# Designing a minibinder for the helical domain of a Dictyostelium PI3-kinase

The surface covered by this binder is a mostly helical patch of hydrophobic and aromatic side chains, edged with arginines. It belongs to the PIK helical domain of phosphatidylinositol 3-kinase 1 from Dictyostelium discoideum. All structures and outcomes here were computed, not measured.

Target sequence: QPPTNINSNEMREFFEQITALDPLSDLKQEKYNQLWTLRHYSILFPQVLPRLMLSVPWTQATAVDEAISLLDRWPKLKPYESLELLDAKHANRKVREFAVTCLEDLSEDELLDILLQLVQVLKYEPFHDSKLSRFLLRKAILNRNIGHSFFWYLKSDLHDSNLSERFGILLESYLYA

Starting binder: SNYLKLMIAIMRSSGISEDDIQEVIKAYEKDIVDALEAFLRIIIRDNGLSRKEALKYIKKGARKLGPDVGFTDQDIQDFINSVFWVLLFLN

A model of the two together, with the target as the first chain:
Amino acid sequence: QPPTNINSNEMREFFEQITALDPLSDLKQEKYNQLWTLRHYSILFPQVLPRLMLSVPWTQATAVDEAISLLDRWPKLKPYESLELLDAKHANRKVREFAVTCLEDLSEDELLDILLQLVQVLKYEPFHDSKLSRFLLRKAILNRNIGHSFFWYLKSDLHDSNLSERFGILLESYLYA
Amino acid sequence: SNYLKLMIAIMRSSGISEDDIQEVIKAYEKDIVDALEAFLRIIIRDNGLSRKEALKYIKKGARKLGPDVGFTDQDIQDFINSVFWVLLFLN
């Protein structure tokens, strides 16, 4: 990885600028290109990971390998930063699985605070069986308060889910012995 | 309450082999979702059940055998809910 012609203050300012942006605003391609170029320094600013993952040239096998290597070394993100990685913009399975690992140690209250959003992003999983769905199942099974909220959030979100048909079939057997 | 005891009771009542029961026990030591998945796969396979039939079969087993392993009515309902969720998401 050759060094850039950018000094440490300019690099810090670049990453600070990226992290300060409104999460809803998109970056110009030049910023994504710069972010990928500086990828090996980005771990010093761990919260940039969602934008960094959008900068990856996912069609290139070597870049994919580098992105996965970065994920393997990345510190855990805060819950809302992890939730951003589970949005529709992030299709890569390893990226989404990293987001779930960041949530493993949440307390009951912390998980309840974001549970609705976690249920809402299930529709962006390409398969019903995912690390996210297994995480939610485990937490719901092990904690009645989480389980109660999980069931009601699933029911209320069912219209937007590819699970609606299966839910209907199972609900009949659930209600009637 | 200990879901493993109820799963074992249902599997023995269903004539499931001790080797398959040990598979569920080993999964339980790791992760409750893995255990429920293995339990459901084995019950479905050995009884030739659809997903809908599996939920009905396990509801009846849990209601019959749950008290024998110390489950309250609420514990039995929680177990049935957990089976419902696994069947909803997992194959």

The binder had 91 residues, and every residue named here with a number above 100 is the target's. In the starting model, binder helix 5 laid F84, W85, L88 and F89 across the hydrophobic patch. Helix 3 met R134, R138 and I141, while helix 4 ran alongside the stretch from R166 to Y174. Each step applied replacements to the best design so far and was compared with it.

1. The first step was R51K/Q77E/N81F. R51 lay against the like-charged R166, while Q77 and N81 hydrogen-bonded to Y174. Predicted affinity was maintained, and the starting design stayed. F81 reached G147, F151 and Y174, but the hydrogen bonds went and K51 still put a positive charge near R166. Gains and losses may have cancelled.

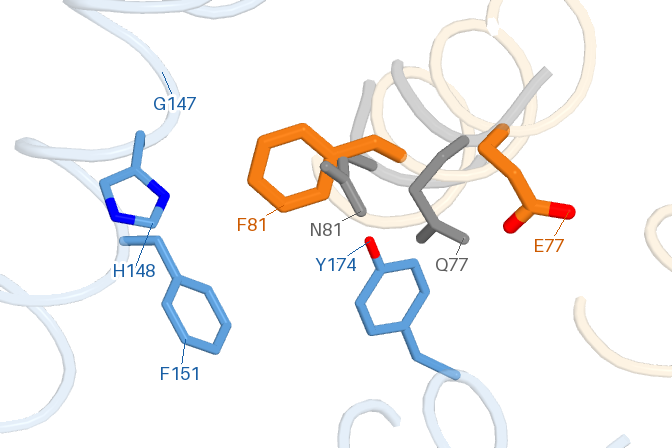
N81F and Q77E beside G147, H148, F151 and Y174, with old side chains gray, new ones orange and target residues blue. Only one of the repeated predictions is pictured each time, with dashes for its possible hydrogen bonds; some don't hold up in repeat predictions, and the text doesn't count them.

2. D75Q/F89W/N91D changed light contacts with R144 (D75) and R166 (N91), along with F89, which nestled among L122, L137, F150, L154 and L163. In the model, binding appeared slightly worse. D91 formed a salt bridge with R166, and W89 hydrogen-bonded to H128 and S133 but left F150. That pocket may suit phenylalanine better than the bulkier, partly polar indole.

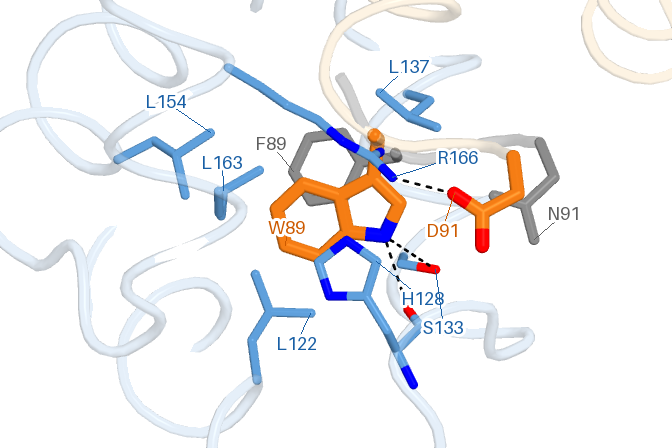
F89W and N91D with target residues L122, H128, S133, L137, L154, L163 and R166.

3. Next came Y3W/E37Q/L88F. Y3 touched I141, E37 paired with R134, and L88 sat among L163, R166, F167 and L170. Computed affinity fell sharply. The binder shifted, Q37 made only a hydrogen bond to R134, and F88 lost L163 and R166, though W3 kept I141. Perhaps a rigid ring fitted poorly in the leucine's space.

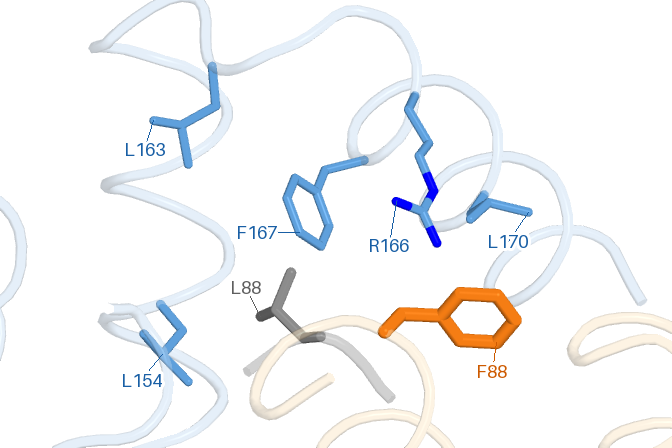
L88F with target residues L154, L163, R166, F167 and L170.

4. K59Q/F84W replaced a lysine hydrogen-bonded to the backbone of S173 and Y174, and a ring resting on F167, L170, L171 and Y174. The prediction was that binding probably weakened. Q59 merely grazed S173, while W84 reached F151 and the L170 backbone but left L171. Binder L55 also lost L170 and Y174, suggesting that helix 4 sat less snugly.

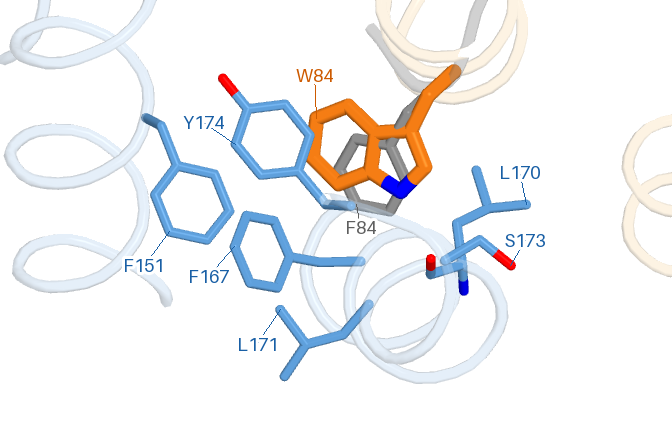
F84W with target residues F151, F167, L170, L171, S173 and Y174.

5. R51Q/N81L altered the arginine beside R166 and the asparagine bonded to Y174. The pair was predicted to benefit binding and was carried forward. Q51 lay against R166 and L170, and L81 against Y174. Relief of charge repulsion and a more hydrophobic neighbour for the tyrosine are both plausible reasons, which this step could not separate.

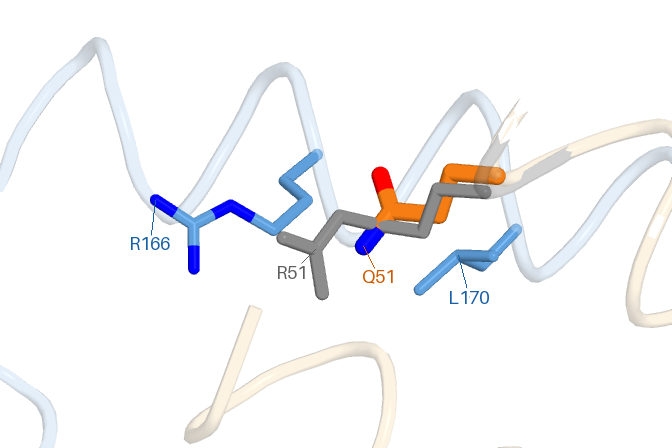
R51Q with target residues R166 and L170.

6. Q51E/Q77E put acids in place of the glutamine on R166 and L170 and the one bonded to Y174. Predicted affinity held about steady, and neither replacement was kept. E51 gained a salt bridge to R166 but left L170, and E77 hardly reached Y174. The charge pair may only have offset those losses.

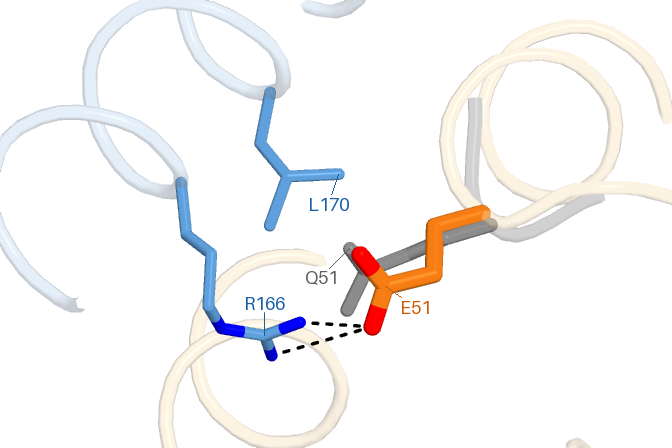
Q51E with target residues R166 and L170.

7. L81M/S82Q/F84M changed helix 5 where L81 met Y174, S82 met I141, and F84 touched F151, F167, L170, L171 and Y174. The modelled binder came out far worse at binding. It could not be placed reliably on the target, so its new contacts are unknown. Trading the central ring for a flexible methionine may have contributed.

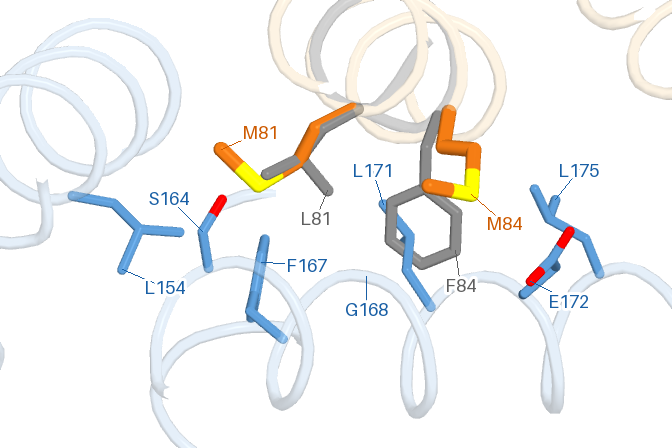
F84M and L81M near target residues F167, L171, E172 and L175, with the earlier binder overlaid on the variant's pose.

8. In V33A/L55S/W85D, the old valine touched L137 and R138, the leucine L170, S173 and Y174, and the tryptophan L137, A140, F150 and F151. Expected affinity dropped steeply, and no trustworthy binding arrangement emerged. Stripping hydrophobic bulk from several helices while aiming a charge at a nonpolar surface was the likely cause.

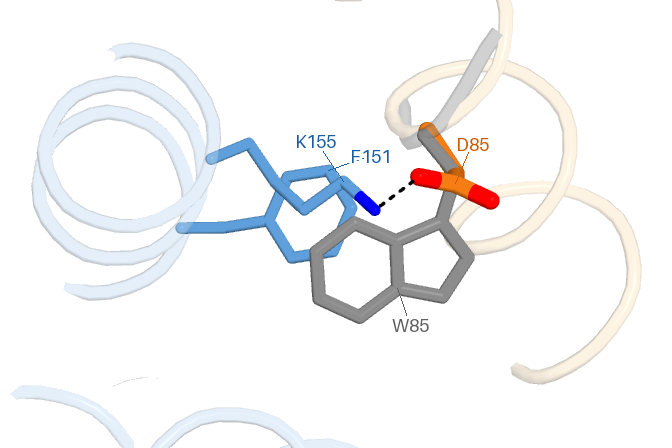
W85D near target residues F151 and K155, with the earlier binder overlaid on the variant's pose.

9. L81F/W85L enlarged the leucine on Y174 and shrank the tryptophan on L137, A140, F150 and F151. The prediction was stronger binding, and this became the best design so far. F81 spread over G147, F151 and Y174, while L85 touched only F150. Since F81 had brought no net gain alongside W85 in step 1, the smaller neighbour may have let helix 5 settle better, though neither replacement was tested alone.

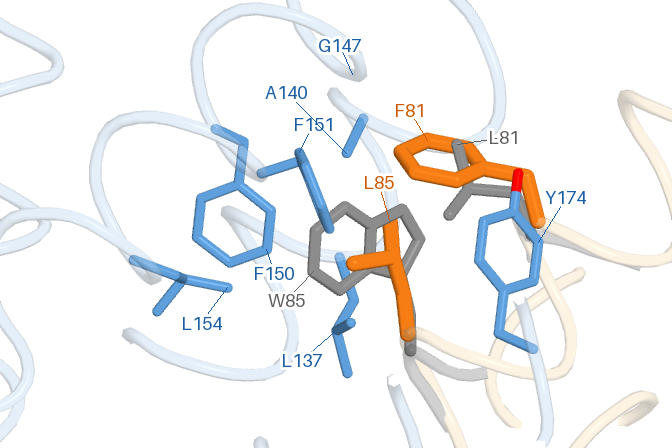
W85L and L81F with target residues L137, A140, G147, F150, F151, L154 and Y174.

10. D34Q/F81V replaced an aspartate paired with R134 and the ring on G147, F151 and Y174. It was predicted to be neutral for binding and was not adopted. Q34 only brushed R134 and V81 kept just Y174, while binder Y3 and L36 gained contact with I141. A ring at position 81 was apparently dispensable.

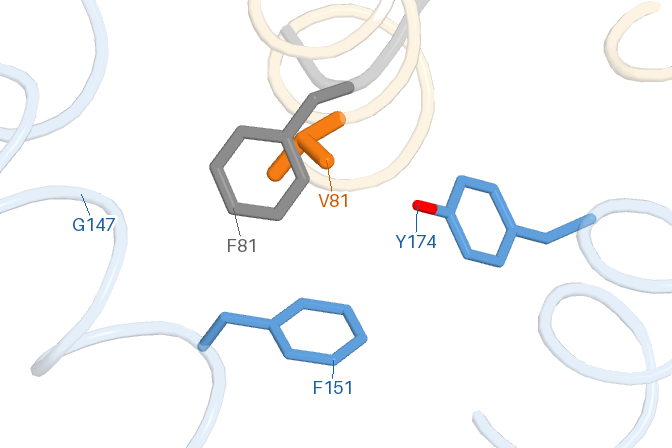
F81V with target residues G147, F151 and Y174.

11. K59F/V86Y changed the lysine bonded to the backbone of S173 and Y174, and a valine that skimmed L137 and I141. Predicted affinity worsened. F59 rested on A177 and Y86 on L137, but the lysine's hydrogen bonds vanished, and helix 4 lost contacts with I169 and L170. As in step 4, this suggested that the lysine helped tether that helix.

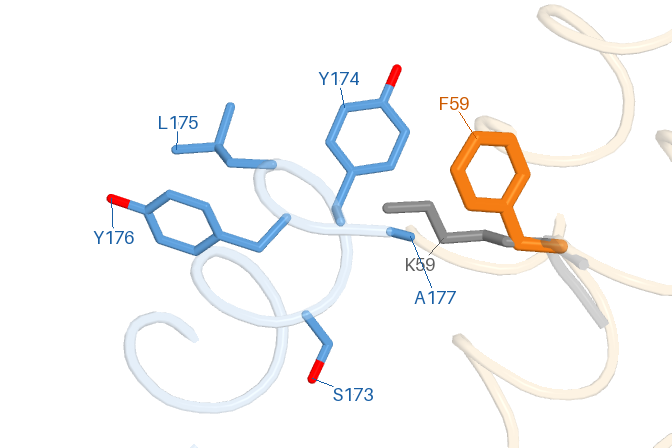
K59F with target residues S173, Y174, L175, Y176 and A177.

12. K30E/T72S/F81L combined two positions lacking any lasting target contact with the ring on G147, F151 and Y174. In the model, binding appeared better, and all three replacements were carried forward. L81 touched F151 and Y174, while E30 and S72 stayed off the target. Elsewhere, Y3 met I141, and D31 and V33 engaged R134. The contacts did not reveal which replacement was responsible.

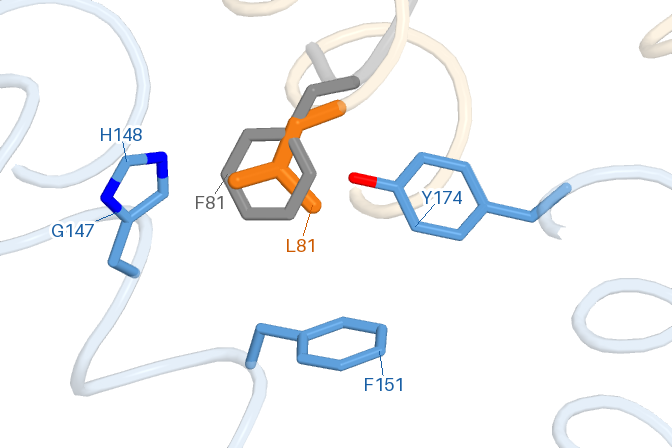
F81L with target residues G147, H148, F151 and Y174.

13. L55F/L81F put rings in place of the leucine on L170, S173 and Y174 and the leucine on F151 and Y174. Computed affinity fell. F81 added G147 and H148, but F55 lost L170, and Y3 and L36 came away from I141. The added bulk around Y174 may have tilted the binder.

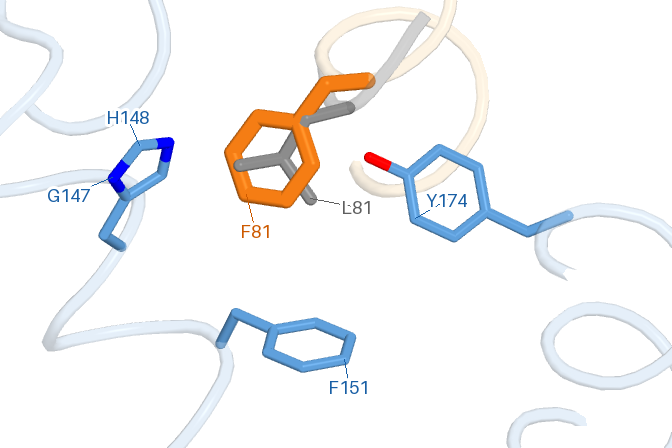
L81F with target residues G147, H148, F151 and Y174.

14. L36I/K56S/D75Q changed residues touching I141, Y176 and, faintly, R144. The prediction left binding essentially unchanged, so the best design so far stood. I36 kept I141, S56 made a backbone hydrogen bond to S173, and Q75 had no lasting partner. These positions seemed tolerant of modest changes.

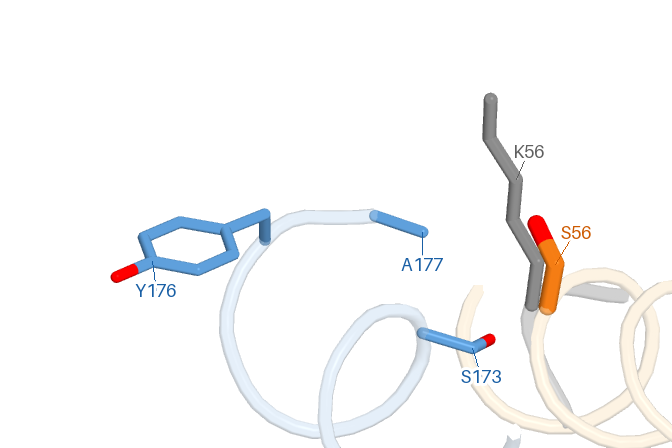
K56S with target residues S173, Y176 and A177.

15. L87Q/L90W/N91Y reworked the binder's tail, where L87 leaned on L170, the L90 backbone bonded to R166, and N91 grazed H128 and D129. It was predicted to be detrimental to binding. Q87 kept L170 and added a backbone bond to R166, W90 retained its own, and Y91 met H128. However, K52 lost I169, L55 lost L170 and F84 lost L171, so gains at the edge may have cost packing at the centre.

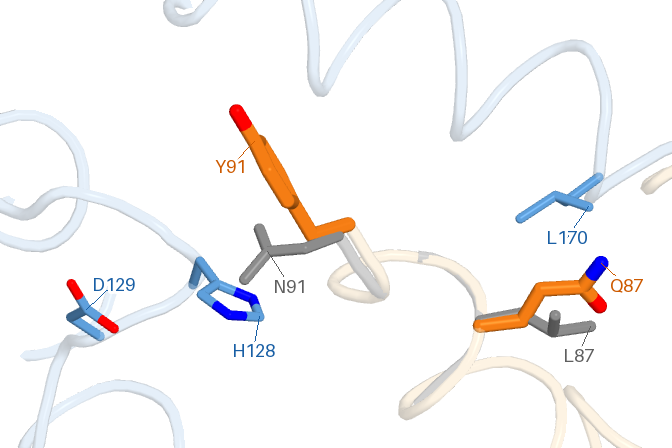
L87Q and N91Y with target residues H128, D129 and L170.

The best design overall came from step 12. It carried K30E/R51Q/T72S/N81L/W85L, had a confidently modelled interface, and was predicted to bind far better than the start.

Final binder: SNYLKLMIAIMRSSGISEDDIQEVIKAYEEDIVDALEAFLRIIIRDNGLSQKEALKYIKKGARKLGPDVGFSDQDIQDFILSVFLVLLFLN

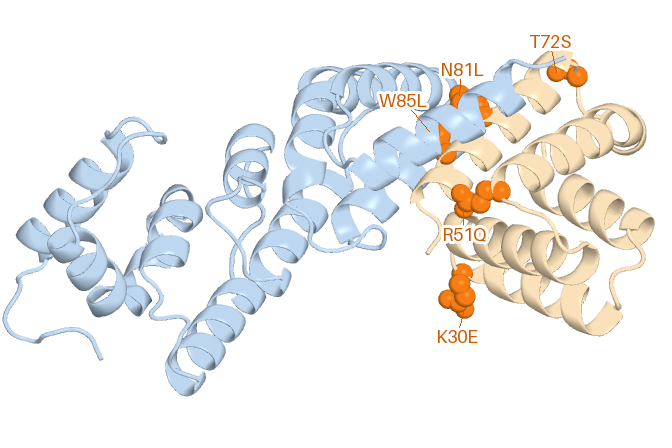
The final complex, with the target pale blue, the binder pale orange and side chains that differ from the start as orange spheres.

For this target, the predictions favor a closely fitted hydrophobic face on binder helix 5: F84 among F151, F167, L170, L171 and Y174, L88 beside L163 and F167, and F89 in the pocket around L137 and F150. Leucine served at both 81 and 85, although 81 also accepted phenylalanine or valine. On helix 4, they favor leucine at 55, lysine at 59 to hydrogen-bond to the target backbone, and a neutral or acidic residue at 51 facing R166. Around the rim, the best model paired D31, D34, E37 and D78 with the target's arginines, and set I32, V33 and L36 against the patch formed by L137, I141 and L142.

Because replacements always came in groups, lessons about single positions remain inferences. With that caution, the predictions argue against larger aromatics at 55, 84, 88 and 89, a bulkier tail, a charge at 85, and giving up the ring at 84 or the lysine at 59.